User: My target is a nuclear transport factor 2 family protein from Actinomycetes, and I have a 78-residue minibinder for it.

Target sequence: MIDIADIVDRYAEVWNEVDADRRQKAVGELWASDGHYANVTEEYRGHSRIHEAIHEAYEDFVEKGFAFTVHNHQVNHNSVRITWHMVPAGGGDVAAVGTEFIVLGPDGLIESDYQFMDVDPTR

Starting design: SDEERRRQVEQILQIIEDMAEEEEGVDSEELREIRARLEALQNSKDLPSRDAYREAIRILIAIVLWRRRARRARRRRR

Predicted complex (target, then binder):
Amino acid sequence: MIDIADIVDRYAEVWNEVDADRRQKAVGELWASDGHYANVTEEYRGHSRIHEAIHEAYEDFVEKGFAFTVHNHQVNHNSVRITWHMVPAGGGDVAAVGTEFIVLGPDGLIESDYQFMDVDPTR
Amino acid sequence: SDEERRRQVEQILQIIEDMAEEEEGVDSEELREIRARLEALQNSKDLPSRDAYREAIRILIAIVLWRRRARRARRRRR
């Protein structure tokens, strides 16, 4: 039986993980080998590329003093919608809100992951 | 509190300034627009407001996304 709550928890942990080796290991445990992740700027396919995306987010946000938290998630068959918050790691107001739309394979590995942000940075 | 939010806004502005300084000398219309938004916010009298906090975050995200696109463009031209 696939434990989706556990997948969501482990998914959130990887985006906050400061140790590169642990991040890479977690990516291999979470995503299918041909898995996909897309953010606003690029699409990434395969474990190595997906780890690159997570490393970029670490450098851009976590290293700068932010953390990502799960606000809630909803399950629909083999898909999961996660609402996440970016917050100052020491506490404070929510800085950003976004959504991940995730599709799982029959083995519980992530096949697709699409990021949506509630903030329009161009305005 | 207003004092707490002012401190958070000022911290975010410092992060943005550090990132913009790392890209000093880059000739980009988008980066110039980001710097103009930063200067306008720094000169604002309303720093502890939620609007100032939201704007600071938007500028931060804008410069992050700009930098990612710029870095990818350079890699593709190799």

How does the design sit?

Expert: Mainly on its third helix. There, binder Tyr53, Ile57, Leu60, Ile61, Val64 and Leu65 cover a largely nonpolar target surface that includes Val40, Phe61, Phe66, Ala95, Met117 and Pro121. Around it, binder arginines pair with target Glu42, Asp60 and Asp93. All structures and binding effects discussed here are predictions, not measurements.

User: The start is our first baseline. Its Tyr53 rests on target Asp93 and Ala95, hydrogen-bonding to the Asp93 backbone, and its Arg58 lies against target Val119. Should Tyr53Met with Arg58Asn be avoided?

Expert: Yes, predicted binding drops. Met53 finds no lasting contact, and Asn58 only grazes target Val119 and Asp120. Lost packing at either position could be responsible.

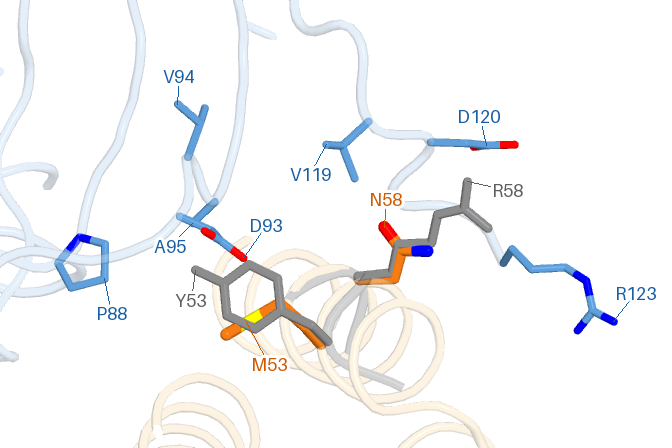
Tyr53Met and Arg58Asn, with old side chains gray, new ones orange, and target residues, including Asp93, Ala95 and Val119, blue. Only one of the repeated predictions is pictured each time, with dashes for its possible hydrogen bonds; the text goes by what most predictions agree on, which may be fewer bonds.

User: Binder Glu4 has no stable target contact. Should I expect Glu4Ile, with Tyr53Phe at the ring on target Asp93 and Ala95, to leave binding intact or change it?

Expert: Change it for the better, by prediction. Ile4 also lacks a partner, while Phe53 loses the hydrogen bond but adds target Pro88 to its packing. The ring probably matters more than the hydroxyl, though neither substitution is tested alone. This mutant becomes the baseline.

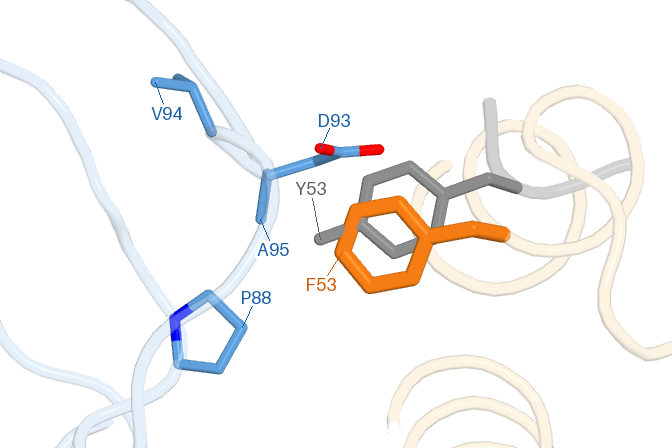
Tyr53Phe beside target Pro88, Asp93, Val94 and Ala95.

User: Binder Arg37 hydrogen-bonds to the target's Pro121 backbone, Ile57 meets target Phe66 and Ala95, and Arg67 pairs with target Asp60. Would a mutant with Arg37Tyr, Ile57Leu and Arg67Gln bind better or worse than the baseline?

Expert: Far worse, the prediction says. It yields no reliable placement of the binder, so contacts cannot explain the loss.

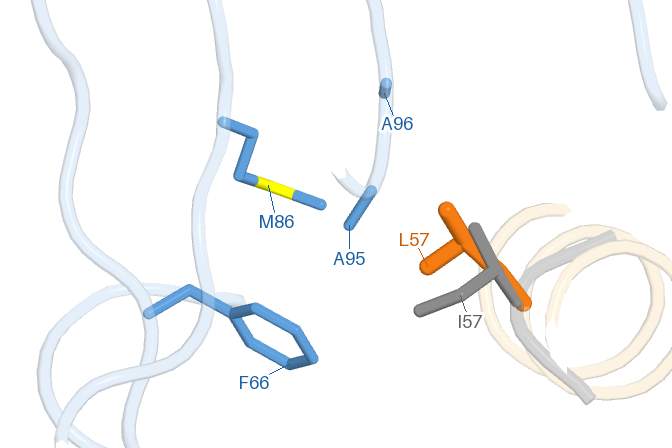
Ile57Leu near target Phe66, Met86, Ala95 and Ala96.

User: Binder Leu13 and Arg71 lack steady target partners, while Arg72 touches target Glu42 and hydrogen-bonds to the Thr41 backbone. Does a mutant with Leu13Met, Arg71Lys and Arg72Lys outperform the baseline?

Expert: Yes, it is predicted to, and all three substitutions join the baseline. Lys71 forms a salt bridge with target Glu56, Lys72 keeps the backbone bond, and Met13 stays off the target. Binder Arg67 loses its bridge to target Asp60. With one bridge traded for another, the contacts do not clearly explain the gain.

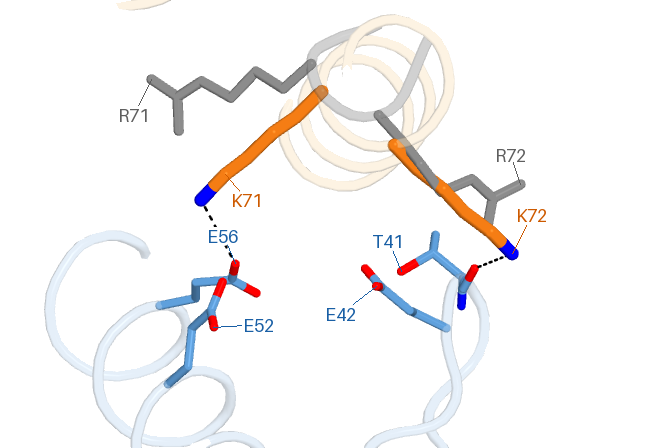
Arg71Lys and Arg72Lys with target Thr41, Glu42, Glu52 and Glu56.

User: Binder Arg5 pairs with target Asp93, Leu65 covers target Val40 and Thr41, and Arg68 touches that threonine while pairing with target Asp60. Could Arg5Asn, Leu65Val and Arg68Gln weaken the interaction?

Expert: Yes, modelled binding weakens sharply. Hydrogen bonds replace both salt bridges, and Val65 reaches only target Val40. Binder Arg37 and Ile61 also lose target Pro121. Reduced charge pairing and packing probably outweigh the additions, which include a bridge from binder Arg54 to target Asp120.

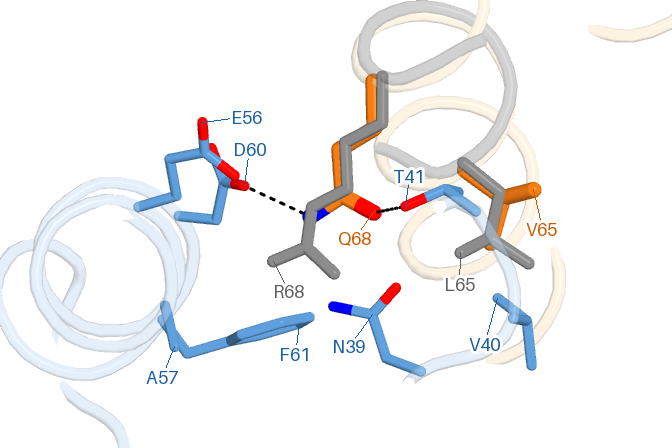
Leu65Val and Arg68Gln near target Val40, Thr41 and Asp60.

User: Binder Ile12 and Ile57 share target Phe66, Ile57 also meets target Ala95, and Leu65 covers target Val40 and Thr41. Indicate whether combining Ile12Leu, Ile57Lys and Leu65Phe raises, lowers or preserves binding.

Expert: It lowers predicted binding greatly, and no trustworthy arrangement of the complex emerges. Burying a lysine's charge against nonpolar residues is a plausible cause, but there are no contacts to confirm it.

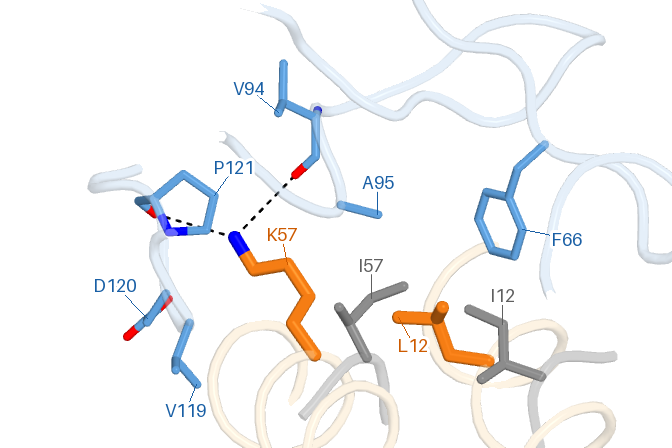
Ile12Leu and Ile57Lys with target residues including Phe66 and Ala95.

User: Binder Ile61 nestles against target Met117, Val119 and Pro121, and Lys72 bonds to the target's Thr41 backbone. Should Ile61Phe with Lys72Arg be avoided?

Expert: Yes, computed binding falls. The new ring gives up target Val119 but reaches target Phe61, Met86 and Ala96, and Arg72 bridges to target Glu42. Added contacts need not mean a better fit: the bulky ring may shift the binder, whose Arg37 loses its backbone bond.

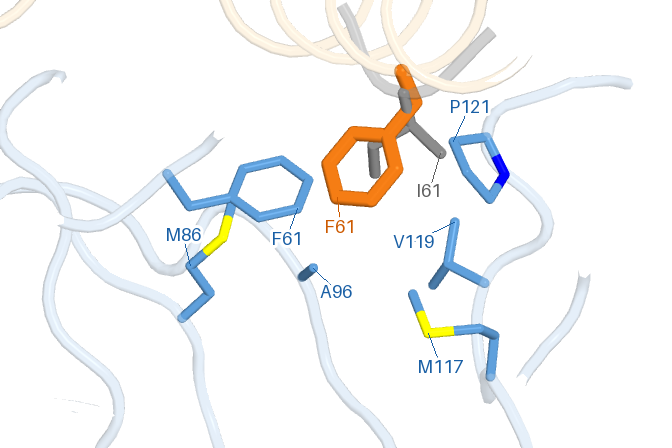
Ile61Phe among target Phe61, Met86, Ala96, Met117, Val119 and Pro121.

User: Binder Arg58 now only brushes the target loop around Val119 and Pro121, which Ile61 lies against. Should I expect Arg58Ile with Ile61Gly to leave binding intact or change it?

Expert: Expect a change for the worse. Neither new residue holds a target contact, and binder Arg37 loses its backbone bond. Glycine probably leaves the nonpolar patch uncovered and may also loosen the helix.

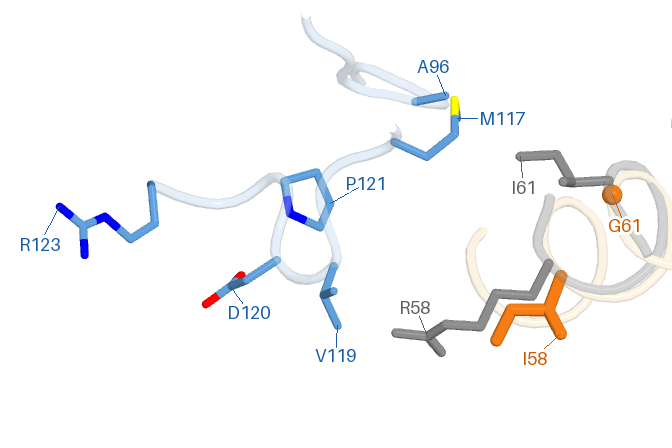
Arg58Ile and Ile61Gly near target Met117, Val119 and Pro121.

User: Binder Ile15 leans on target Lys64, and Arg58 skims that same loop. Would Ile15Arg with Arg58Phe bind better or worse than the baseline?

Expert: Worse, as modelled. Arg15 adds a hydrogen bond to the target's Lys64 backbone, and Phe58 settles on target Val119 and Pro121, while binder Arg37 loses its bond. Placing arginine beside a lysine may carry a cost, but the contacts give no clear explanation.

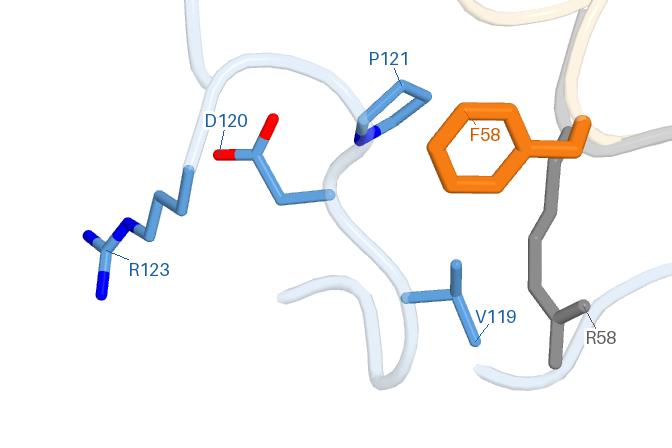
Arg58Phe beside target Val119, Asp120, Pro121 and Arg123.

User: Binder Gln8 touches target Pro88 and bonds to the Gly91 backbone, Met19 grazes target Asp60 and Lys64, and Arg58 skims the loop. Does a mutant with Gln8Ser, Met19Glu and Arg58Lys outperform the baseline?

Expert: No, it is predicted to underperform. Glu19 pairs with target Lys64 and Lys58 lies against target Val119 and Pro121, but Ser8 hardly reaches the target. Losing glutamine's reach may outweigh those additions.

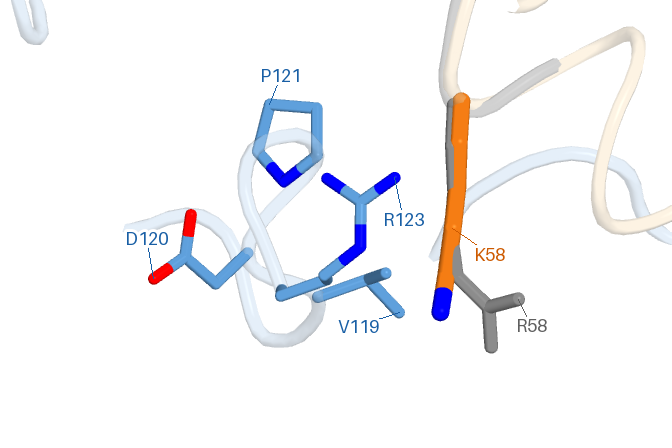
Arg58Lys beside target Val119, Asp120, Pro121 and Arg123.

User: Binder Glu39 has no steady partner, Lys72 bonds to target Thr41, and Arg75 pairs with target Glu42 near target Arg49. Could Glu39Arg, Lys72Arg and Arg75Glu weaken the interaction?

Expert: Unlikely; predicted binding stays similar, and the baseline stands. Arg39 remains off the target. Glu75 loses the bridge and sits near the like charge of target Glu52, but Arg72 may compensate by pairing with target Glu42 and Glu56 and hydrogen-bonding to target Tyr44.

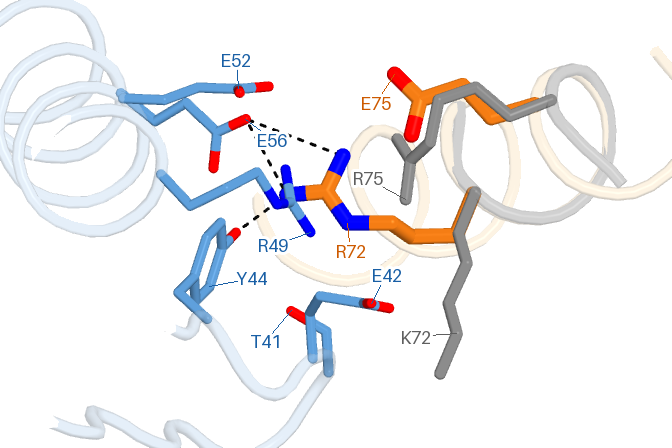
Lys72Arg and Arg75Glu near target Glu42, Tyr44, Arg49, Glu52 and Glu56.

User: Binder Gln8 meets target Pro88 and Gly91, Lys71 pairs with target Glu56, and Lys72 bonds to target Thr41. Indicate whether combining Gln8Asn, Lys71Arg and Lys72Arg raises, lowers or preserves binding.

Expert: It preserves computed binding, so the baseline is unchanged. Asn8 keeps both of glutamine's contacts, Arg71 loses the bridge, and Arg72 rests on target Glu42. The two lysines therefore seem dispensable, which hints that Leu13Met contributes to the earlier gain without proving it.

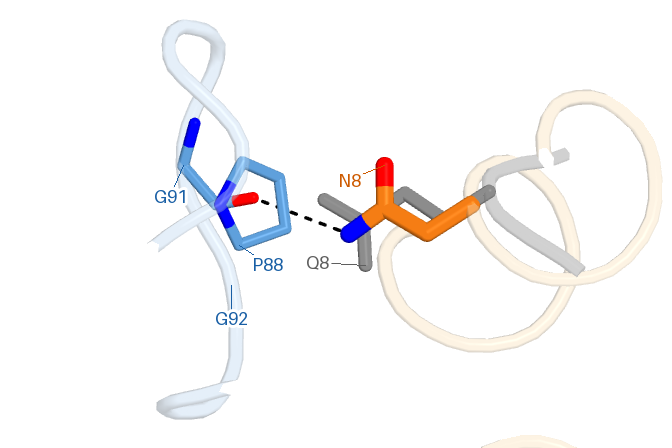
Gln8Asn beside target Pro88, Gly91 and Gly92.

User: Binder Phe53 covers target Pro88, Asp93 and Ala95, while Arg58 brushes the target's Val119 loop. Should Phe53Arg with Arg58Ala be avoided?

Expert: Yes, predicted binding drops steeply. Arg53 holds only target Asp93, hydrogen-bonding to its backbone, and Ala58 has no stable contact. Binder Gln8 also loses target Pro88, and Ile57 loses target Phe66, suggesting that the ring helps seat its neighbors.

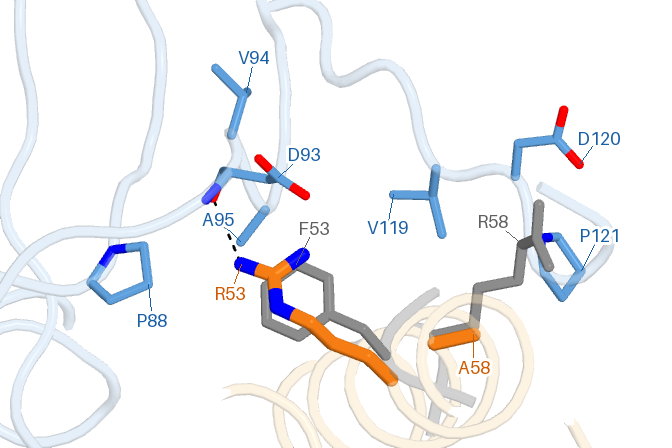
Phe53Arg and Arg58Ala near target Pro88, Asp93, Ala95 and Val119.

User: Binder Ile15 touches target Lys64, Ile61 meets target Met117, Val119 and Pro121, and Lys71 pairs with target Glu56. Should I expect Ile15Ala, Ile61Leu and Lys71His to leave binding intact or change it?

Expert: Expect a large change for the worse. Ala15 keeps its contact, but His71 loses the bridge, and Leu61 trades target Met117 and Val119 for target Phe61. Since an earlier mutant tolerates losing that bridge, the altered branching at position 61 is the likelier cause.

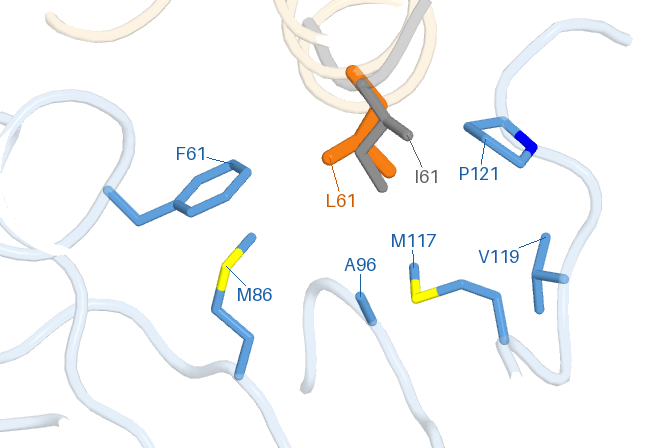
Ile61Leu among target Phe61, Met117, Val119 and Pro121.

User: Binder Ile12 rests on target Phe66, and Lys71 pairs with target Glu56. Would Ile12Leu with Lys71Glu bind better or worse than the baseline?

Expert: Worse, by prediction. Leu12 still touches target Phe66, while Glu71 has no steady partner. A negative charge may be unwelcome near this acidic part of the target, though leucine's different shape could also contribute.

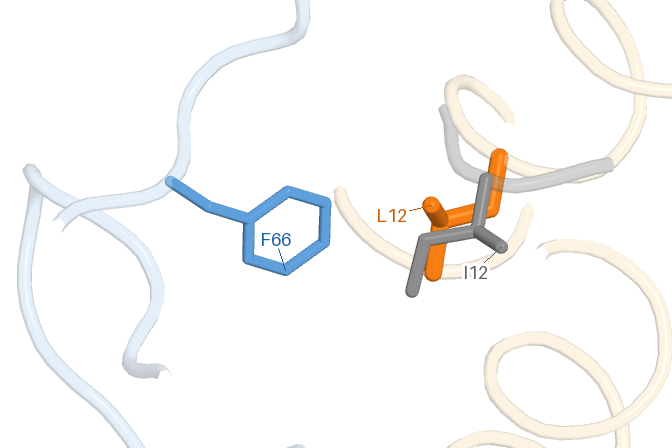
Ile12Leu beside target Phe66.

User: Binder Ile15 leans on target Lys64, and Arg37 bonds to the target's Pro121 backbone. Does Ile15Val with Arg37Leu outperform the baseline?

Expert: No, they are predicted to perform alike, and the baseline stays. Val15 keeps its contact, while Leu37 has none that lasts. The Arg37 bond thus appears to matter little, so its loss probably does not explain the earlier declines.

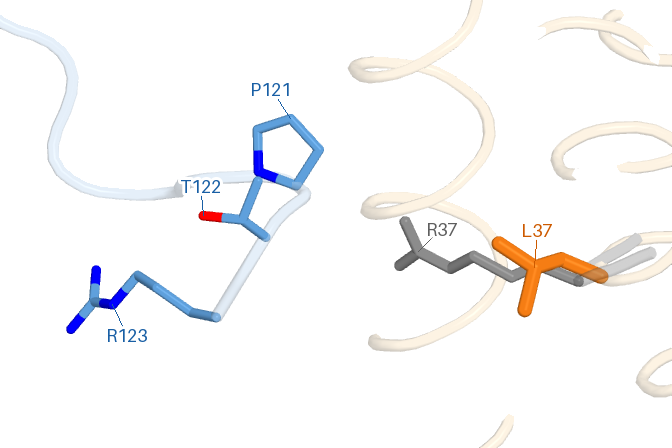
Arg37Leu near target Pro121, Thr122 and Arg123.

User: Binder Phe53 covers target Pro88, Asp93 and Ala95, and Arg75 pairs with target Glu42. Could Phe53Leu with Arg75Glu weaken the interaction?

Expert: Yes, modelled binding is far weaker. Leu53 merely grazes target Asp93 and Val94, Glu75 has no stable partner, and binder Ile57 again loses target Phe66. The missing ring is the likelier cause, since Arg75Glu also appears in a neutral mutant, although Arg72 may compensate there.

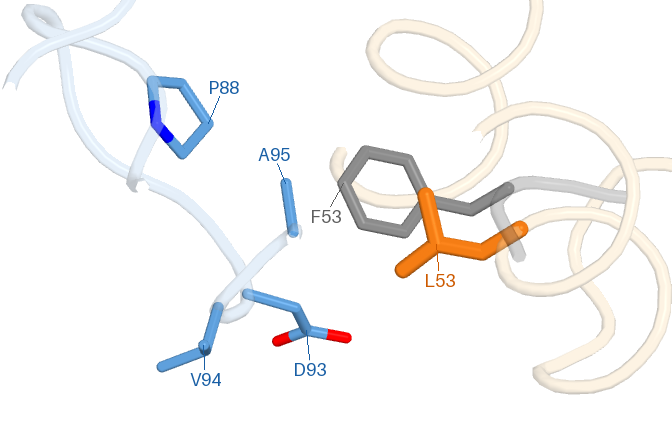
Phe53Leu beside target Pro88, Asp93, Val94 and Ala95.

User: Which design is best overall?

Expert: The baseline carrying Glu4Ile, Leu13Met, Tyr53Phe, Arg71Lys and Arg72Lys. It is predicted to bind far better than the start, with a confidently modelled interface.

Final design: SDEIRRRQVEQIMQIIEDMAEEEEGVDSEELREIRARLEALQNSKDLPSRDAFREAIRILIAIVLWRRRAKKARRRRR

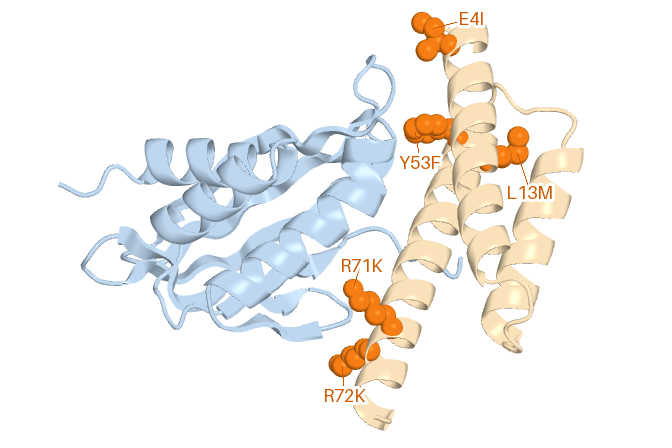
The whole final complex, with the target pale blue, the binder pale orange, and side chains that differ from the start as orange spheres.

User: What does this target want from a binder?

Expert: The predictions favor a closely fitted nonpolar face on the third helix, though every mutant combines substitutions, so individual roles are inferred. Binder position 53 suits an aromatic ring, with phenylalanine covering target Pro88, Asp93 and Ala95. Position 61 suits isoleucine, against target Met117, Val119 and Pro121. Binder Ile12, Ile57 and Leu60 gather around target Phe66, while Val64 meets target Phe61 and Leu65 covers target Val40 and Thr41.

Around that face, they favor an amide side chain at binder position 8 for the target's Gly91 backbone, and positive residues at 5 and 68 for target Asp93 and Asp60. Lysine or arginine appears acceptable at binder positions 71 and 72, as do valine at 15 and leucine at 37.

They argue against removing the ring at 53, reshaping or deleting the side chain at 61, disturbing Ile57 or Leu65, and putting a negative charge at 71. Extra contacts at the rim, as at position 58, are no assurance of better predicted binding.